# Shaping a minibinder for an E2 ubiquitin-conjugating enzyme

The target, a eukaryotic E2 ubiquitin-conjugating enzyme: MASKPCLLRLQKEYQRLNKEPVPNISAEPRPNNILEWHFVINGPASTPYAGGQYHGKLLFPSDYPYKPPAIMMLTPNGRFNTNTRLCLSMSDFHPESWVPAWSVGTILNGVLSFMLESTPTVGSVEKSTAERQQLARASHAFNRKTALFREL

The starting design, an 89-residue minibinder: SKTLAELISDALTLATRLIERADRKIAEVEENGGSEAEKQFWKARRHRLRVVRKFVQLLAEAVDPNNEKEKQEFMDLLRDILIALDGMQ

Computed backbone of the complex, before any changes:
Amino acid sequence: MASKPCLLRLQKEYQRLNKEPVPNISAEPRPNNILEWHFVINGPASTPYAGGQYHGKLLFPSDYPYKPPAIMMLTPNGRFNTNTRLCLSMSDFHPESWVPAWSVGTILNGVLSFMLESTPTVGSVEKSTAERQQLARASHAFNRKTALFREL
Amino acid sequence: SKTLAELISDALTLATRLIERADRKIAEVEENGGSEAEKQFWKARRHRLRVVRKFVQLLAEAVDPNNEKEKQEFMDLLRDILIALDGMQ
């Protein structure tokens, strides 16, 4: 169950995203579970991900913002394994690095920035540029099959 | 000046009306063969409205009216929400 500070903070974060859209990134809570947010990253031009549409989710703890969210990628992308928690500095793998003032937009910009780097981490995969480009082309069809993506 | 209860009621009422309007627009687009883009616009609006309504419902249940800081913070959020909802009419 979300705490009162969590509810107030997540509502403020949602309003902020709607007023100040983040380039290449959108995010929406599920109406039936406002602790589960679904994001979409559009692959930036001049990257292996160009034209790709990458769906993932943030799972907020009930005591957010005192603890960081879990982060998962759902769309095959050639950078991150899907359906597993990502080990990133802004995720629940690194509570020591978490800054409670970080916005959802900051978290998601961090996910995109790490996606564009080649640095291995727990949950990353090694794919060629060509394989990543093929996955970018396939991403839209993959997402259309996902019921939660269509709900968004 | 409106009370907290009045702000909650106003926000829930307006969000519900706008959701029902979005439902009607989606049905009209489907019945009349409208574009996929138009349908996705109204679906996205309905989704946002459902999320906003859910936040108002949860906060109305969670906020302690005797905690003046929480109460005032929620009232400020409701005023911002009502401005945004009015812009969708």

The site follows a helical stretch of the target bearing K4, L7, L8, L10, Q11, Y14, Q15 and N18. It continues over strand residues E28 and P29 and a loop holding P31 and I34, with E151 and L152 nearby. The binder meets this mixed nonpolar and polar surface with its second and third helices.

Every structure and outcome here is a computational prediction, not a laboratory result. Each round edits the best design so far, called the parent, and is judged against it.

## Round 1: K54Q

Q: What is the predicted verdict on K54Q: tighter, looser or the same binding?

A: Looser, so the parent stays. Binder K54, on helix 2, only grazes target P31 and I34, and glutamine does likewise. The edit removes a positive charge and shortens the side chain, but the contacts do not explain the loss.

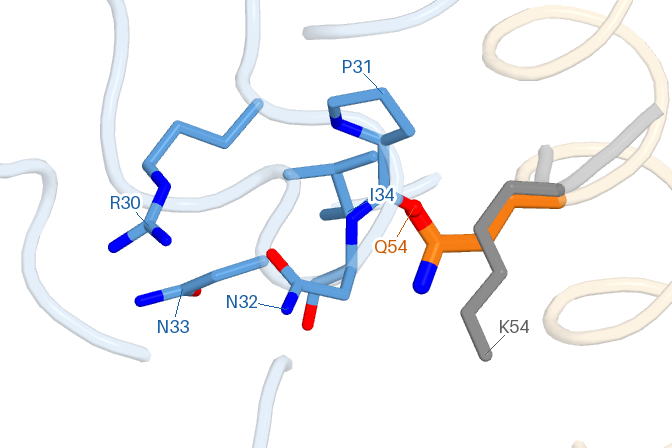
K54Q near target P31 and I34, with the old side chain gray, the new one orange and target residues blue. Here and below, any dashes link polar atoms that lie close in one sampled model; the description keeps to bonds found in a majority of the models.

## Round 2: V63F+D80S

Q: If I introduce V63F+D80S, does predicted binding go down?

A: No, it goes up, and both edits carry forward. On helix 3, binder D80 hardly reaches target Q15, whereas serine forms a hydrogen bond with it. Binder loop position 63 makes no lasting target contact as either valine or phenylalanine. A small hydroxyl group pairing with an amide is a plausible source of the gain, but neither edit is tested alone.

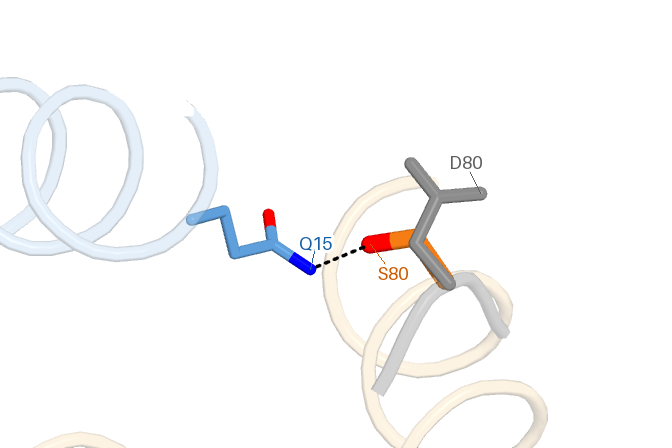
D80S beside target Q15.

## Round 3: R48Q+F74S

Q: If R48Q+F74S goes into the binder, is the modelled complex more or less stable?

A: Less stable, and the pair is dropped. Binder R48, on helix 2, lies against target Y14 and N18 and hydrogen-bonds to N18. The shorter glutamine keeps only the Y14 contact. On helix 3, S74 brushes target L8, where F74 had no steady contact.

Elsewhere, binder F55 gains target L7, and binder L77 replaces L59 against target L8. Leaving position 48 without a hydrogen bond may matter, though either edit could be responsible.

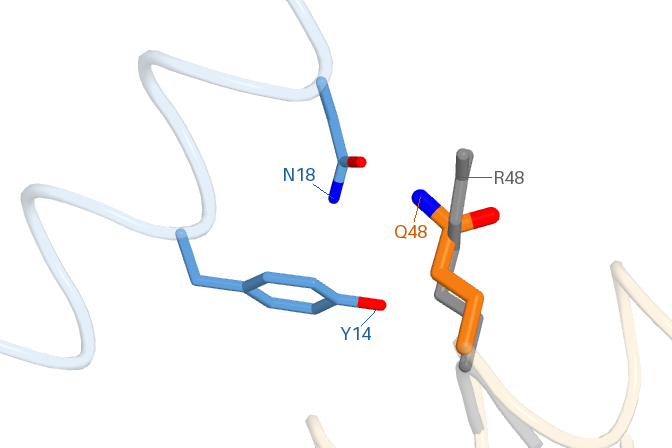
R48Q beside target Y14 and N18.

## Round 4: V51I

Q: Going by the prediction, is V51I something I'd regret ordering?

A: Probably; computed binding gets worse, so valine stays. At this helix 2 position, both side chains sit against target Y14, P29 and P31. The neighbours change, however: binder H47 trades its hydrogen bond to the target P29 backbone for one to E28, and binder R50 loses target P31. Isoleucine's extra carbon may disturb an already snug fit.

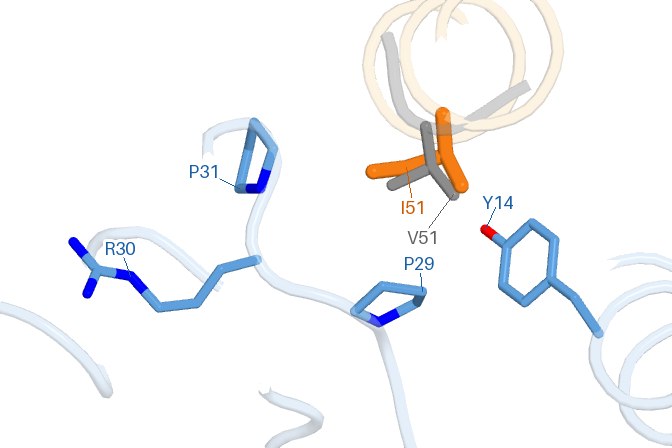
V51I among target Y14, P29 and P31.

## Round 5: H47K

Q: Would the H47K variant be preferred over the parent for engaging the target?

A: No, the parent is predicted to bind far better and is kept. Binder H47, on helix 2, rests against target E28 and P31 and hydrogen-bonds to the P29 backbone. Lysine keeps E28 but reaches toward target L152, bonding to the backbone there and at E151. Binder R50 and V51 both lose target P31. The new bonds apparently cannot replace a compact ring seated by the prolines.

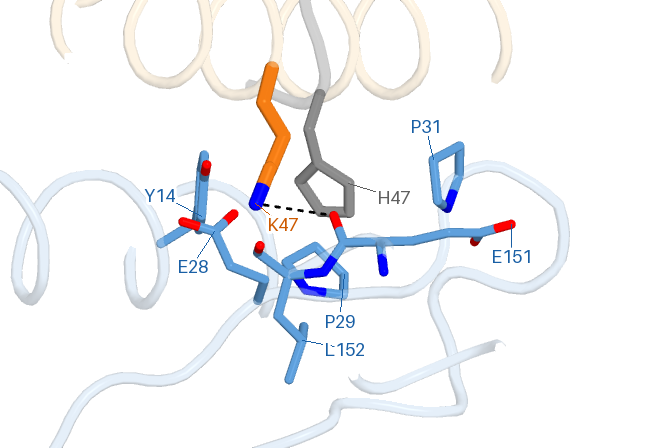
H47K with target E28, P29, P31, E151 and L152.

## Round 6: D64M

Q: Does D64M weaken or strengthen the predicted association?

A: It weakens it greatly and is discarded. Binder loop residue 64 only skims target K4 in either form, and binder E73 gains a contact with target L8. These contacts do not account for so large a drop. Aspartate might support the loop's shape or attract the target lysine from a distance.

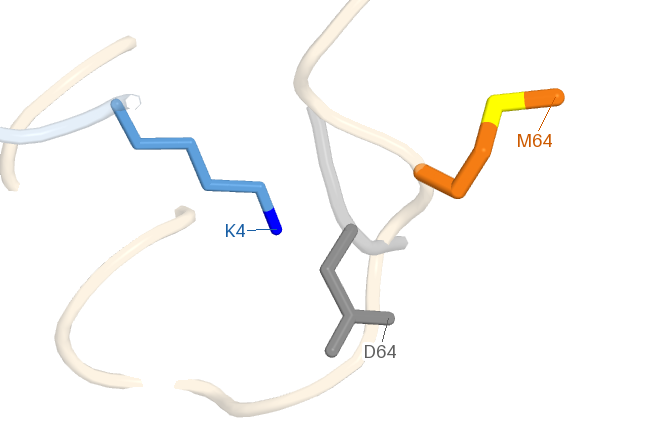
D64M near target K4.

## Round 7: H47E

Q: How does H47E come out in the prediction: tighter, looser or the same?

A: Far looser, so histidine remains. The parent's H47 touches target E28 and P31 and bonds to the P29 backbone, but the variant cannot be placed reliably on the target. Glutamate would bring a negative charge near target E28 and could not donate a hydrogen bond to a backbone carbonyl. Either could contribute.

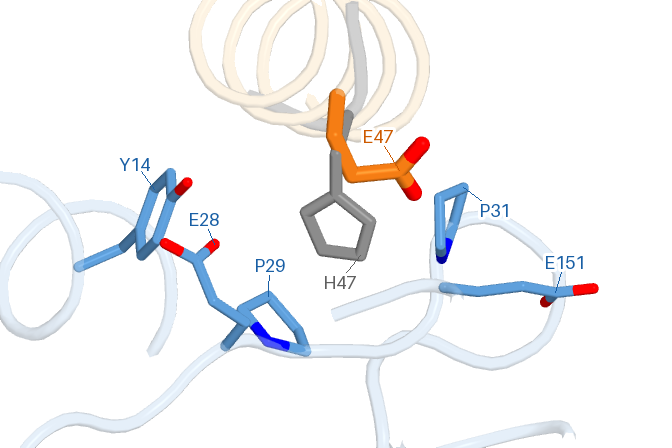
H47E with target E28, P29 and P31.

## Round 8: E31A

Q: If I introduce E31A, does computed binding go down?

A: No, it holds about steady, and the parent is retained. Binder position 31 lies on helix 1 and has no persistent target contact as glutamate or alanine, which probably explains why trimming it matters so little.

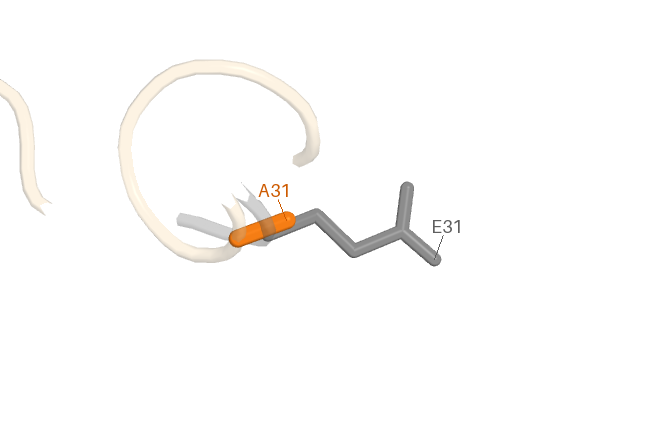
E31A, with no target residue close enough to be drawn.

## Round 9: R48H

Q: With R48H in the binder, is the complex expected to be more or less stable?

A: More stable, and R48H joins the parent. Arginine touches target Y14 and N18 and bonds to N18. Histidine gives up N18 but both leans on Y14 and hydrogen-bonds to it.

The gain comes even though binder A62 and I81 lose their packing against target K4 and Q11, respectively, and binder S80 loses its bond to target Q15. Glutamine in round 3 touches Y14 without bonding, so a ring that does both may suit this spot.

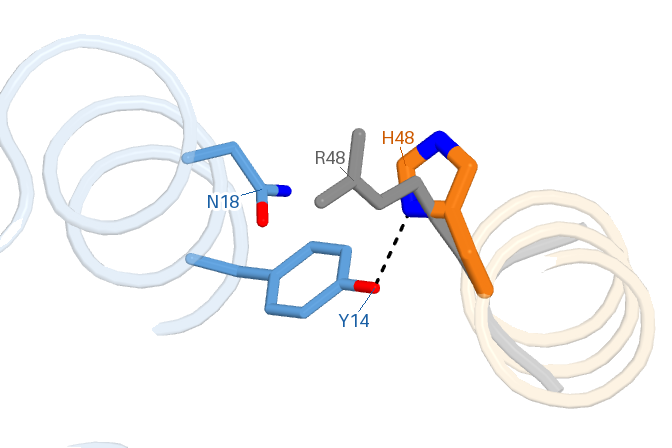
R48H beside target Y14 and N18.

## Round 10: F55L+L58H

Q: Would I regret ordering F55L+L58H, as far as predicted binding goes?

A: Probably; it gets much worse, and neither edit is kept. On the parent's helix 2, F55 nestles among target L10, Q11, Y14 and I34, while L58 covers target L7 and I34. The variant has no dependable placement. Shrinking one side chain and making the other polar plausibly spoils this largely hydrophobic patch, but their effects cannot be separated.

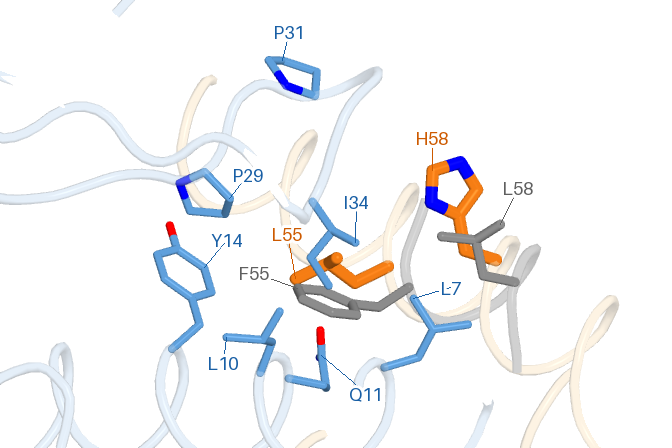
F55L+L58H with target L7, L10, Q11, Y14 and I34.

## Round 11: F55W

Q: Is F55W preferable to the parent for engaging the target?

A: No, the parent stays, with far better modelled binding. Tryptophan keeps phenylalanine's partners, adds target P29 and W37, and hydrogen-bonds to the target L7 backbone. Meanwhile, binder K54 loses target I34. The larger ring may strain the fit, a reminder that extra contacts need not improve an interface.

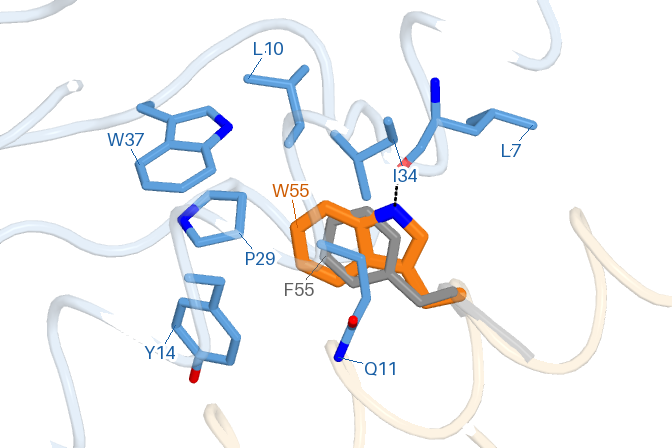
F55W among target L7, L10, Y14, P29, I34 and W37.

## Round 12: L77P

Q: Does L77P weaken or strengthen the computed association?

A: It strengthens it, and the edit carries forward. Binder L77, on helix 3, lies against target Q11, while proline only grazes target L8 and Q11. Around it, binder F55 gains target L7, binder A62 settles against target K4, and binder F74 takes over target L8 from L59.

Proline usually disrupts helices because it lacks a backbone hydrogen-bond donor. Here a local adjustment may let other residues sit better.

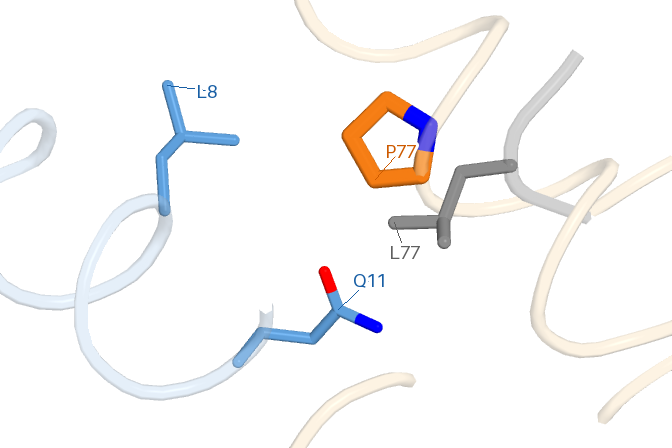
L77P near target L8 and Q11.

## Round 13: L58I

Q: What is the verdict on L58I: tighter, looser or the same predicted binding?

A: Much looser, so leucine stays. Both isomers contact target L7 and I34, and binder F74 and P77 even gain target K4 and L8, respectively. The contacts leave the drop unexplained. Isoleucine branches closer to the backbone, which may suit this helix or its packing less well.

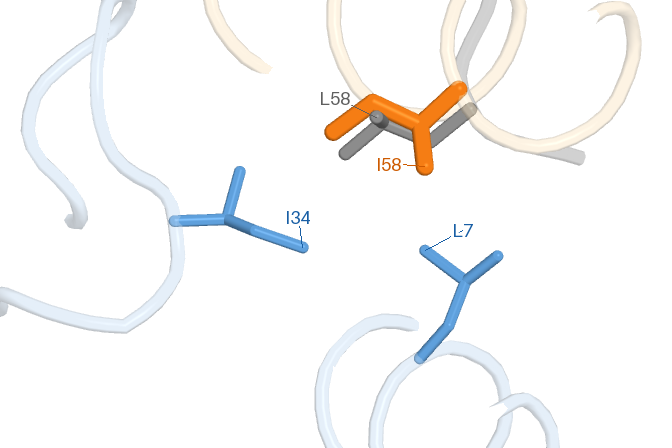
L58I beside target L7 and I34.

## Round 14: L58Y+A62D

Q: If I introduce L58Y+A62D, does modelled binding go down?

A: Yes, it drops sharply, and the parent stands. In the parent, L58 meets target L7 and I34, and A62, also on helix 2, touches target K4 and bonds to it through the backbone. No trustworthy arrangement emerges for the variant. Tyrosine may be too bulky, or aspartate may fit poorly in alanine's space despite the nearby positive charge.

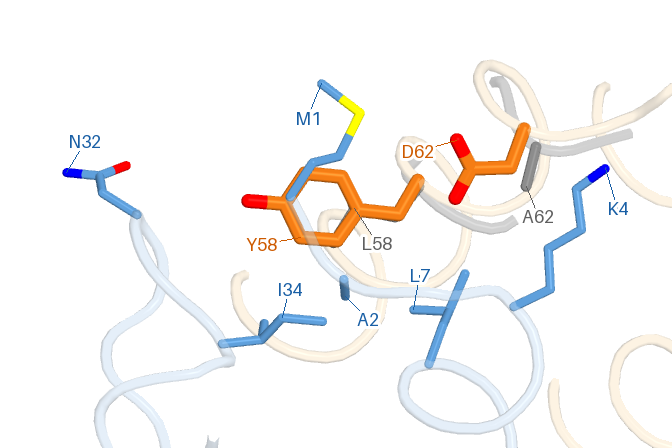
L58Y+A62D with target K4, L7 and I34.

## Round 15: R50D+E70S

Q: If R50D+E70S goes in, is the predicted complex more or less stable?

A: Far less stable, so both edits are left behind. Binder position 50 still touches target P31 with its charge reversed. On helix 3, E70 forms a salt bridge with target K4, which serine scarcely reaches.

Binder E73 picks up that bridge and F74 also meets K4, but binder A62 loses its backbone bond there. Binder H47 and K54 lose target L152 and I34, respectively. Both ends of the interface change, so neither edit can take the blame alone.

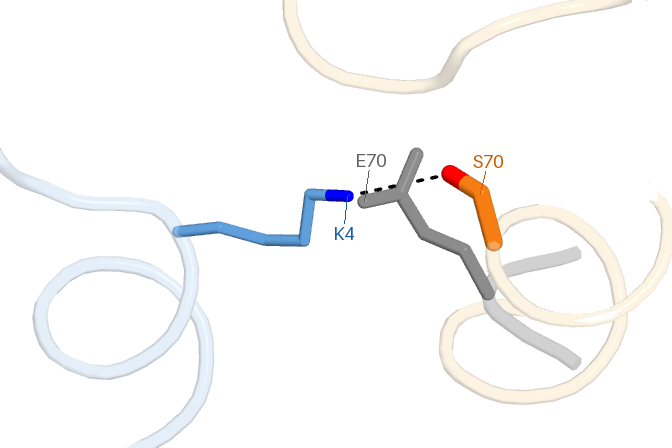
E70S beside target K4.

## Round 16: H48W+F55Y

Q: Is H48W+F55Y an order I'd regret?

A: Probably; expected binding is far worse, and the parent is unchanged. Its H48 bonds to target Y14, and its F55 contacts target L7, L10, Q11, Y14 and I34. The variant's position is too uncertain to read contacts from. Enlarging two side chains that both border target Y14 may crowd the site.

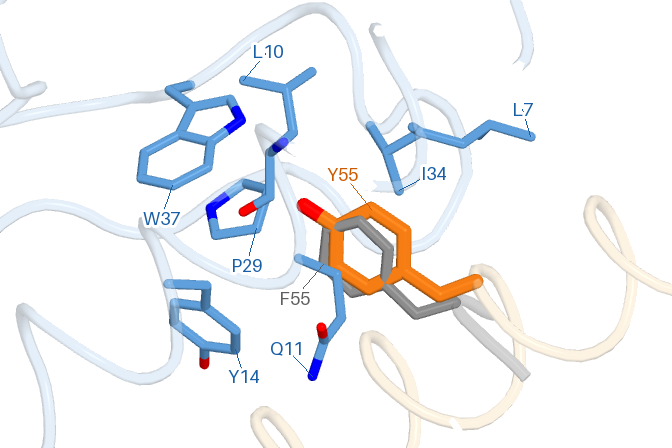
F55Y, from the paired edit, with target L7, L10, Q11, Y14 and I34.

## Round 17: L58K

Q: Would L58K be preferred over the parent at this site?

A: No, the parent is predicted to bind better and remains. Binder L58 spans target L7 and I34, while lysine holds only L7. A flexible chain with a charged tip is probably a poorer match for these nonpolar partners.

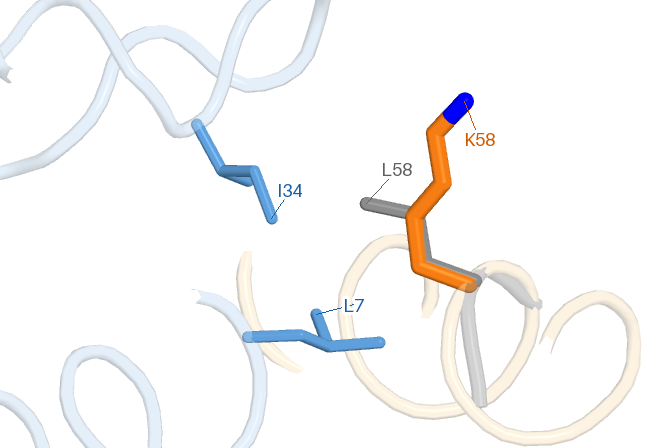
L58K beside target L7 and I34.

## Round 18: F55Y

Q: Does F55Y alone weaken or strengthen the modelled association?

A: It weakens it greatly, so phenylalanine stays. Tyrosine retains target L7, L10, Q11, Y14 and I34 and adds a hydrogen bond to the L10 backbone. As with tryptophan, the bond may not repay the cost of fitting a larger, more polar ring here. F55Y is thus harmful even without H48W.

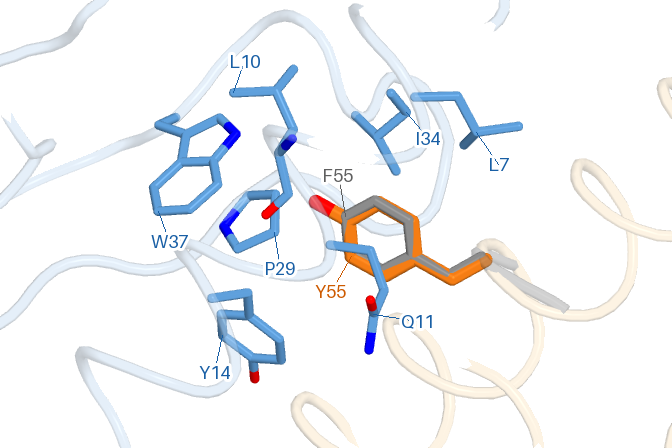
F55Y among target L7, L10, Q11, Y14 and I34.

## What this target wants from a binder

The best design overall comes from round 12: SKTLAELISDALTLATRLIERADRKIAEVEENGGSEAEKQFWKARRHHLRVVRKFVQLLAEAFDPNNEKEKQEFMDPLRSILIALDGMQ

It carries R48H+V63F+L77P+D80S and is predicted to bind far better than the start, with a confidently modelled interface.

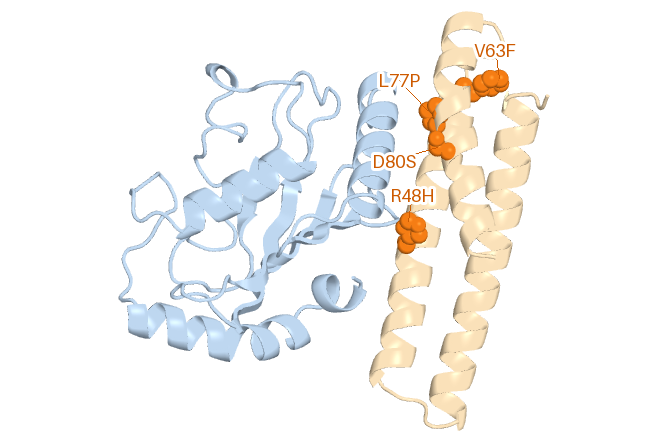
The final complex, with the target pale blue, the binder pale orange and side chains that differ from the start as orange spheres.

The predictions favor a closely fitted nonpolar core on binder helix 2: valine at 51 against target Y14, P29 and P31, phenylalanine at 55 between the target helix and I34, and leucine at 58 across target L7 and I34. Beside that core they favor two histidines, with H47 bonding to the target backbone at P29 and E151, and H48 bonding to target Y14.

At the other end, binder A62 and E70 hold target K4 through a backbone hydrogen bond and a salt bridge. Along helix 3, F74 meets target L8, I81 meets target Q11, and S80 makes a backbone hydrogen bond with target Q15. The evidence for binder R50, A62, F63, E70, F74 and S80 comes only from paired edits. Binder K54, D64 and P77 each fare better than the alternative tried, despite only light contact in those comparisons.

The predictions disfavor lysine or glutamate at binder position 47, extra bulk at 51 or 55, and altered branching or charge at 58. In this core, shape appears to count for more than an added contact or hydrogen bond.